# Substitutions in a nanobody against a cupin type-2 domain-containing protein

The target was a cupin type-2 domain-containing protein: MSTSATISIVSPAQFDQGTAQTPGCERRAAIAPELNIASAIWGGLFEVGPGSQTGVHHHGEQETIAYVLSGICEIRWGERGETVAKARTGDFIHVPAFLLHMEINPSKQEPFRWVVVRSTATPVVINLPDDAWPTLAVRS

The starting nanobody, numbered sequentially along its chain, was: QVQLQESGGGLVQAGGSLRLSCAASGNVDRIYIMGWYRQAPGKEREFVAAILRDGKTVYADSVKGRFTISRDNAKNTVYLQMNSLKPEDTAVYYCASSSGQYWGQGTQVTVSS

The predicted pose of the binder on its target:
Amino acid sequence: MSTSATISIVSPAQFDQGTAQTPGCERRAAIAPELNIASAIWGGLFEVGPGSQTGVHHHGEQETIAYVLSGICEIRWGERGETVAKARTGDFIHVPAFLLHMEINPSKQEPFRWVVVRSTATPVVINLPDDAWPTLAVRS
Amino acid sequence: QVQLQESGGGLVQAGGSLRLSCAASGNVDRIYIMGWYRQAPGKEREFVAAILRDGKTVYADSVKGRFTISRDNAKNTVYLQMNSLKPEDTAVYYCASSSGQYWGQGTQVTVSS
């Protein structure tokens, strides 16, 4: 059994590709148990392709901090999805535990990318039906 | 403001059943999605089930087939029917709104072996 603490440096070629995805979205783990890195927190990259979006979801007790690497993301939340904000390159984002939200890439040409850190080691995603919020049913 | 109040918790033997209720009052027209969550001692709070106003439901894998969420929109009340209870279901159960902004006080469920 190893008892030595060490620093892990994970290059993009090493990222795990096995995380769940919505069509047009990709999440790649960088600091996670599946890379044999013991950590209380999880880290990775998230990408939403042009014209794509996530569903309505939350992360259970996990809080999320994100940093936008490139692109623009529209984020929706609130009891009916009515609260809207945009995040762009250079912004930090904090998503509280249990808060239902979705991410939308408004660009038809450029992906949206962010670094994602989650407060527990194993990602939690609780997805609701695609039409959980009425405003989602009218988007095209 | 919205207030959520749970009821129906208690002590039950393994294999037994309980029905939890969550009554919502105040500005309830804003609430579209309601859910049940639970927290066992020393563990993180976890998702149990959610129900949309139109009746669609989502369940955590650990409770599928044993728990049923339902709602009565006229009474603004959500129910969690818990069957085939196991000791690992022991927890404080919370009712909450979709925003995570409105939470009940919690109701204790204890399942003895």

All structures and binding effects described here were computed, not measured.

## I31R and I33W

With I31R and I33W engineered into CDR1, the nanobody was predicted to be a far looser partner. Binder Ile31 had only grazed target Glu79, while Ile33 had packed against target Leu100 and Leu128. The variant could not be placed reliably. Tryptophan may have been too bulky for that leucine surface, though its effect was not isolated. The starting design remained the template.

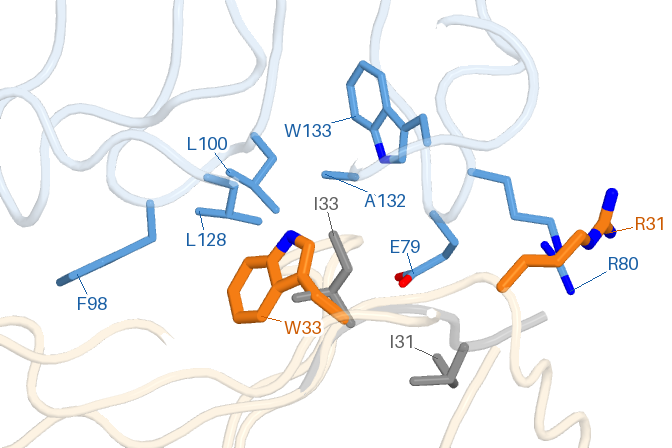
I31R and I33W overlaid on the earlier pose near target Glu79, Leu100 and Leu128, with old side chains gray, new ones orange and target residues blue. Each close-up shows one of several predicted models, with close polar atoms joined by dashes; the text goes by what most predictions agree on, which may be fewer bonds.

## S97A and S99R

CDR3 was changed by S97A and S99R, and severe impairment of modelled binding followed. Both serines had hydrogen-bonded to target Glu79. No dependable pose emerged, but removing both hydroxyls plausibly left that carboxylate short of partners.

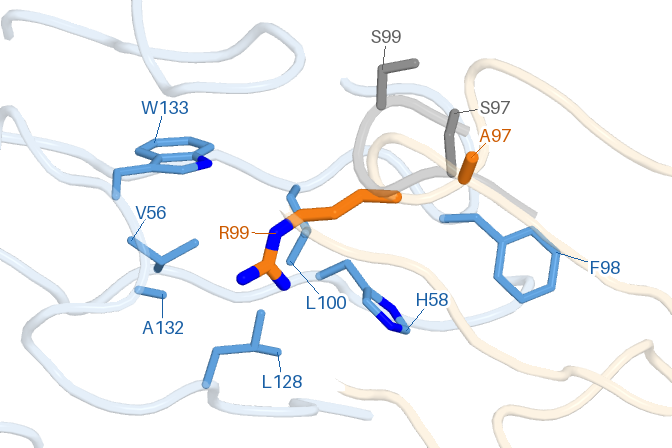
S97A and S99R overlaid on the earlier pose, with target His58, Phe98 and Leu100.

## L52E and T57I

L52E and T57I in CDR2 made a far worse predicted binder. Binder Leu52 had rested on target Pro129 and Ala132, whereas Thr57 had no lasting contact. The variant's placement was uncertain, so I can only suspect that a carboxylate suited this nonpolar patch poorly, especially near target Asp131.

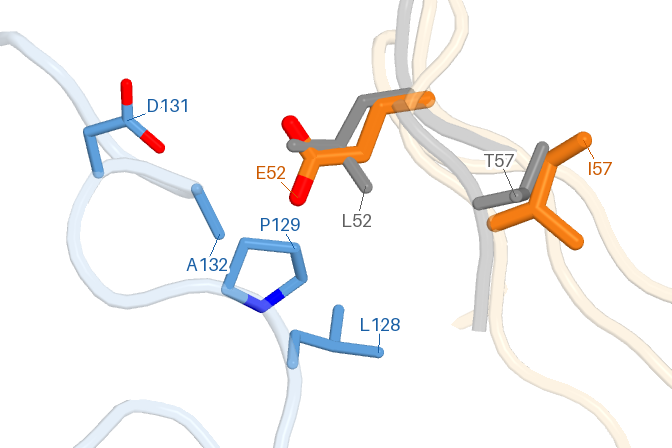
L52E and T57I with target Pro129, Asp131 and Ala132.

## Y32G and I33L

The computed consequence of Y32G and I33L was a large loss in complex formation. Binder Tyr32 had lain against target Arg80 and Pro134, and Ile33 against target Leu100 and Leu128. Glycine removed the ring and leucine altered the neighbouring shape. Either could have mattered, and no convincing pose remained.

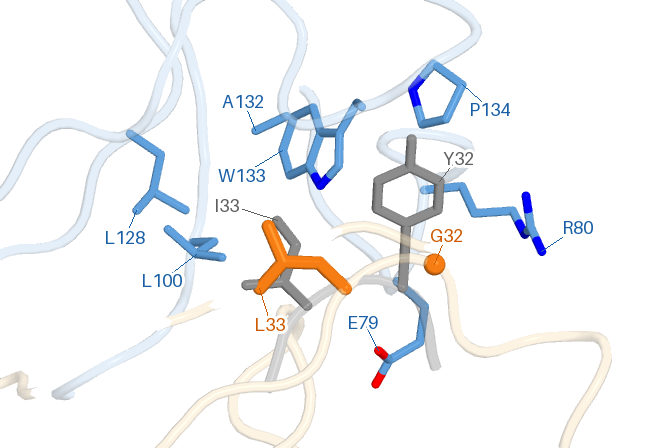
Y32G and I33L with target Arg80, Leu100, Leu128 and Pro134.

## R30P and L52K

After R30P and L52K, the nanobody was expected to bind far more loosely. Binder Arg30 had merely brushed target Glu79 and Arg80, and the variant found no trustworthy pose. Proline may have distorted CDR1, or lysine may have brought unwelcome charge to target Pro129 and Ala132. Both charges had now fared badly at position 52, though neither was tested alone.

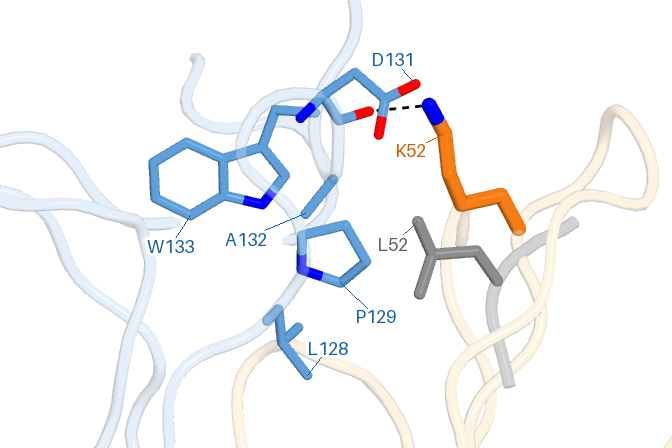
L52K with target Pro129, Asp131 and Ala132.

## L52I and S98A

In silico, L52I and S98A raised affinity, and this variant became the template. Binder Ile52 kept the packing on target Pro129 and Ala132. Binder Ala98 still lay against target Leu100 but lacked the serine's hydrogen bonds to target Glu79 and the Leu100 backbone.

Elsewhere, binder Ile33 left target Leu100, and binder Asp54 no longer sat close to target Asp131. Relief of that repulsion may have helped, but neither substitution could be credited alone.

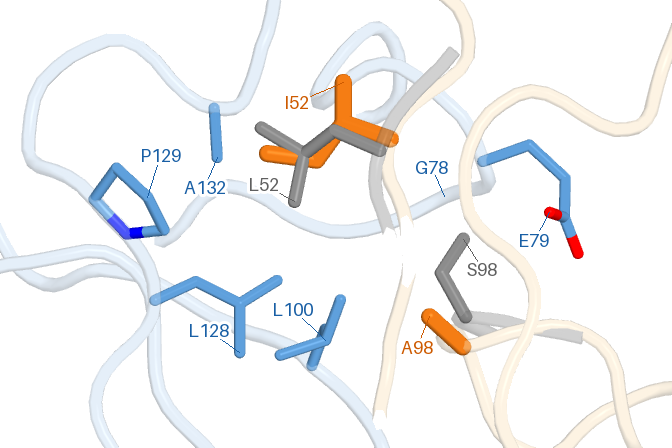
L52I and S98A with target Glu79, Leu100, Pro129 and Ala132.

## V58A

With V58A built in, the target was predicted to find an essentially unchanged partner, and the template kept valine. This CDR2 residue had packed on target Leu128, whereas alanine only skimmed Asn127, Leu128 and Pro129. That packing apparently contributed little.

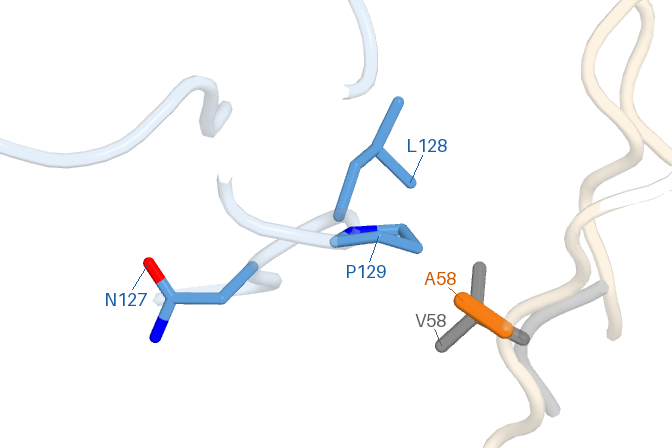
V58A with target Asn127, Leu128 and Pro129.

## S99M

The binder was changed by S99M, which impaired predicted binding. Methionine packed against target Gly78, Glu79 and Leu99 but could not reproduce the serine's hydrogen bond to Glu79. Among other shifts, binder Glu44 moved from target Glu61 to Thr120, and binder Phe47 left target His58. Extra packing seemed a poor exchange for the hydroxyl.

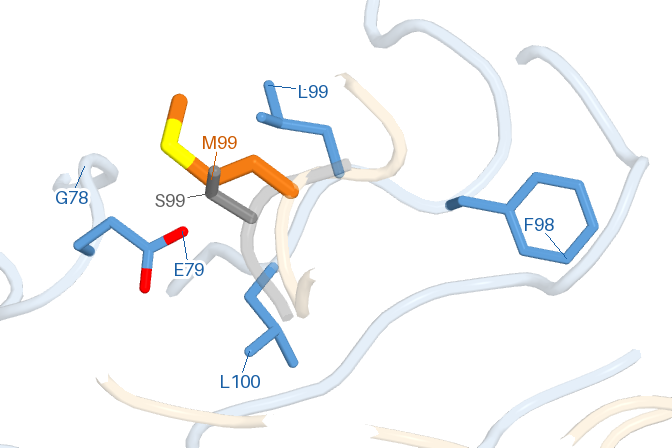
S99M with target Gly78, Glu79 and Leu99.

## R30I and M34I

R30I and M34I in CDR1 gave a better predicted binder, and both were carried forward. Binder Ile30, like the arginine, only grazed target Glu79 and Arg80, and position 34 made no steady contact before or after. The contacts did not explain the gain, though β-branched residues might have steadied the loop.

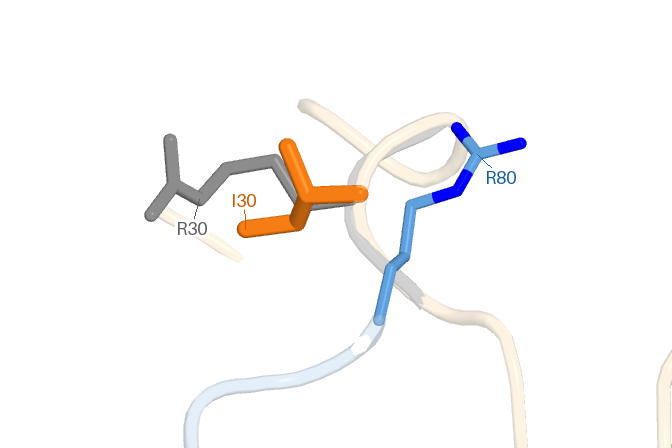
R30I with target Arg80.

## V58I and S97I

For V58I and S97I, the modelled result was a large loss of binding. Binder Ile58 kept target Pro129 but lost Leu128, and binder Ile97 gave up the hydrogen bond to target Glu79. A backbone bond from binder Ala98 to target Leu100, present again in the template, also disappeared. Since position 58 had tolerated alanine, I suspect the missing hydroxyl, although extra bulk at 58 could also have hurt.

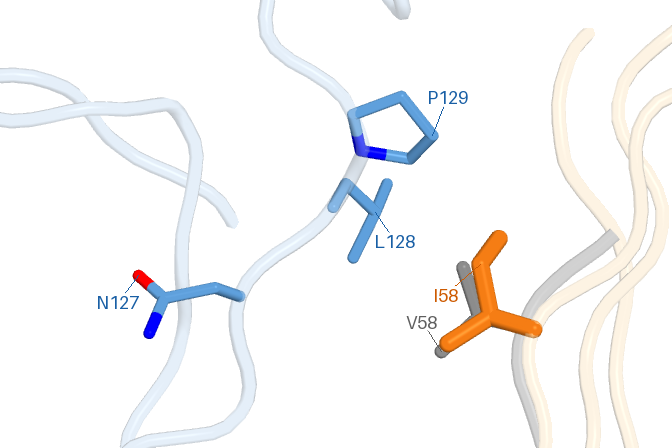
V58I with target Asn127, Leu128 and Pro129.

## S97F and A98K

After S97F and A98K, looser binding was predicted. Binder Phe97 scarcely reached target Glu79, to which the serine had hydrogen-bonded. Binder Lys98 made a backbone hydrogen bond with Glu79 but no salt bridge, and lost alanine's contacts with target Leu100. Binder Ser99 also lost its bond to Glu79, suggesting that the larger side chains unseated CDR3.

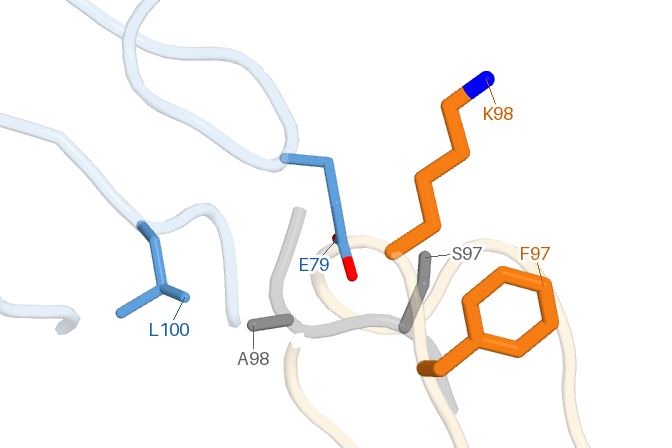
S97F and A98K with target Glu79 and Leu100.

## I31T

In the calculations, I31T raised affinity, and it joined the template. Binder Ile31 had brushed target Glu79, whereas threonine made no persistent contact, so no new bond from this residue explained the gain. A smaller, polar side chain may simply have sat more comfortably near the carboxylate.

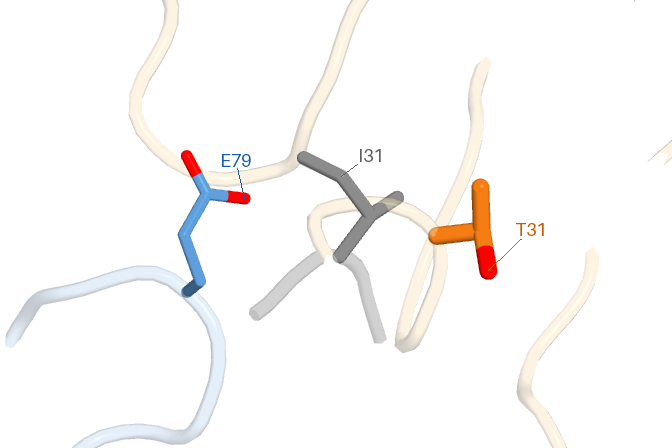
I31T with target Glu79.

## Y32V

Engineering in Y32V made the nanobody a far looser partner in the model. Binder Tyr32 had spanned target Arg80, Trp133 and Pro134, but valine reached only Arg80. Binder Asp54 again approached the like charge of target Asp131, and binder Arg45 lost its backbone hydrogen bond to target Glu61. This single substitution argued that the ring's reach mattered.

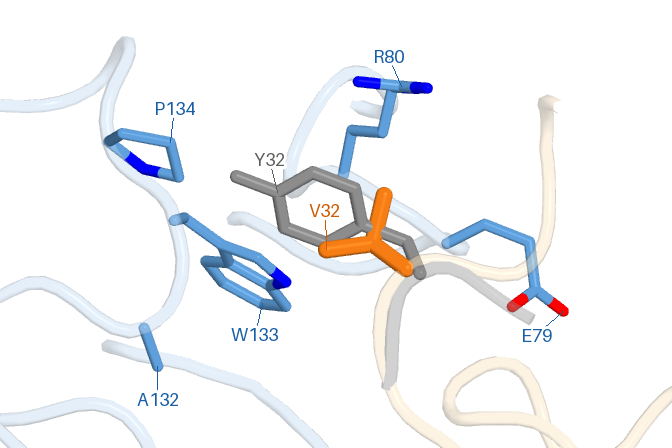
Y32V with target Arg80, Trp133 and Pro134.

## A98S and G100E

CDR3 was altered by A98S and G100E, and computed binding suffered. In this template, binder Ala98 had both packing and backbone hydrogen bonds with target Glu79 and Leu100. Serine hydrogen-bonded to Glu79 and packed on Leu100, but lost the backbone bonds. Binder Gly100 had grazed target Phe98, and glutamate found no steady partner. The result fitted a preference for alanine at 98 without isolating it.

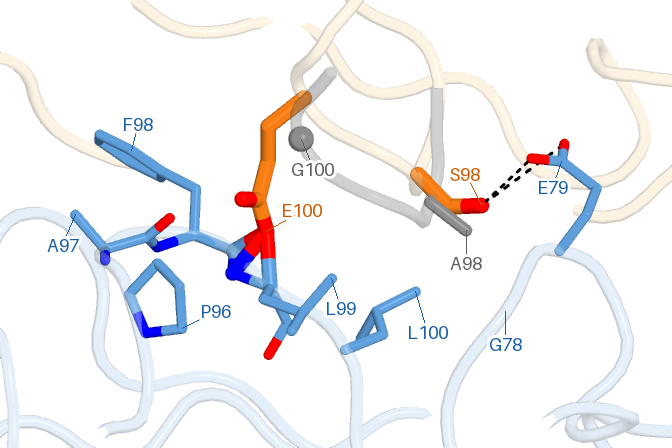
A98S and G100E with target Glu79, Phe98 and Leu100.

## I30S

I30S produced a worse predicted binder. Both residues only skimmed target Glu79, so direct contact explained little. However, binder Ala98 lost its hold on Glu79, and binder Tyr37 its hydrogen bond to target His58. Isoleucine may therefore have supported the interface indirectly.

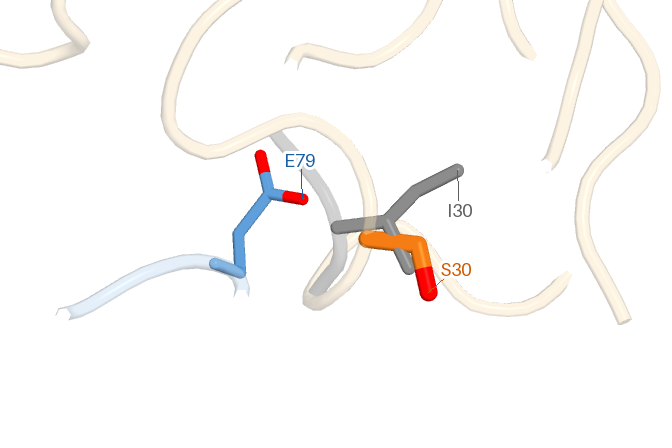
I30S with target Glu79.

## S99R

The predicted consequence of S99R alone was a large loss in complex formation. Arginine replaced the serine's hydrogen bond and packing on target Glu79 with salt bridges to Glu79 and Glu82. Meanwhile, binder Asp29 lost its salt bridge to target Arg80, binder Tyr32 left target Pro134, and binder Val58 left target Leu128. Accommodating the long side chain apparently cost more than charge pairing returned.

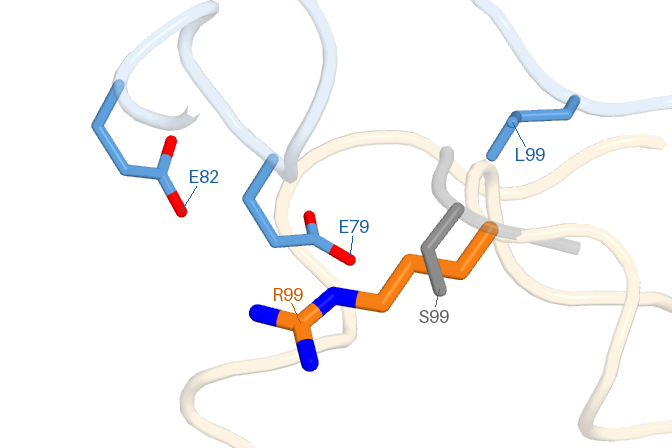
S99R with target Glu79, Glu82 and Leu99.

## A98N

After A98N, the nanobody was expected to bind more loosely, and the template stood. Asparagine kept a backbone hydrogen bond to target Glu79 but lost alanine's packing and its backbone bond with target Leu100. Binder Asp29, Tyr37 and Ser97 also lost their polar links to target Arg80, His58 and Glu79, respectively. The site probably had little room beyond a methyl group.

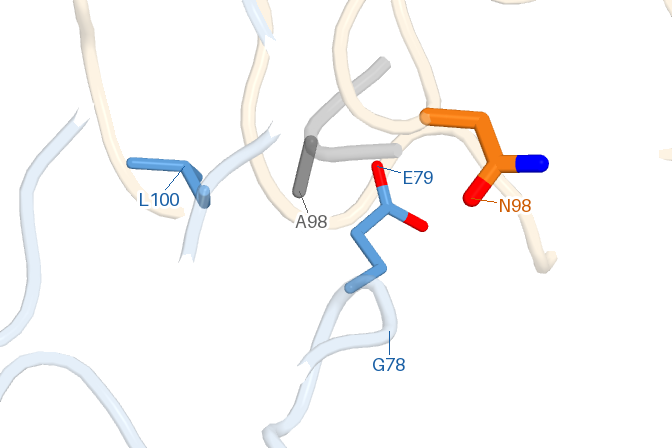
A98N with target Gly78, Glu79 and Leu100.

## The final design and what the target wants

The best design carried R30I, I31T, M34I, L52I and S98A, and was predicted to bind far better than the start, with a confidently modelled interface.

Its sequence was: QVQLQESGGGLVQAGGSLRLSCAASGNVDITYIIGWYRQAPGKEREFVAAIIRDGKTVYADSVKGRFTISRDNAKNTVYLQMNSLKPEDTAVYYCASASGQYWGQGTQVTVSS

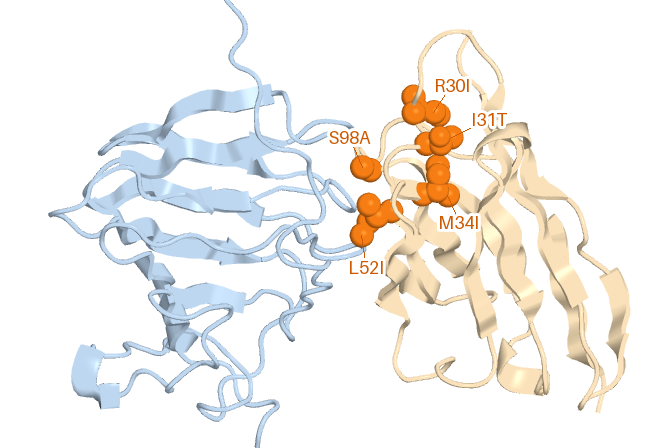
The whole final complex, with the target pale blue, the binder pale orange and side chains that differ from the start as orange spheres.

The predictions favored small CDR3 residues against target Glu79 and Leu100: hydroxyls at binder positions 97 and 99 for the carboxylate, and alanine at 98, apparently to let the backbones meet. They also favored binder Tyr32 across target Arg80, Trp133 and Pro134. The preferred design kept aliphatic side chains on the nonpolar patches, with binder Ile33 on target Leu100 and Leu128, and binder Ile52 on target Pro129 and Ala132. At the CDR1 margin, Ile30 and Thr31 were preferred despite little direct contact.

Several positions were never varied but contributed contacts. Binder framework residues Tyr37, Arg45 and Trp103 surrounded target Phe98, while binder Asp29 and Lys56 formed salt bridges with target Arg80 and Asp131.

The predictions disfavored enlarging binder residues 97 to 99, removing the ring at 32 and, less certainly, placing charge at 52 or bulk at 33. New contacts, even salt bridges, did not improve modelled binding when the surrounding fit was lost.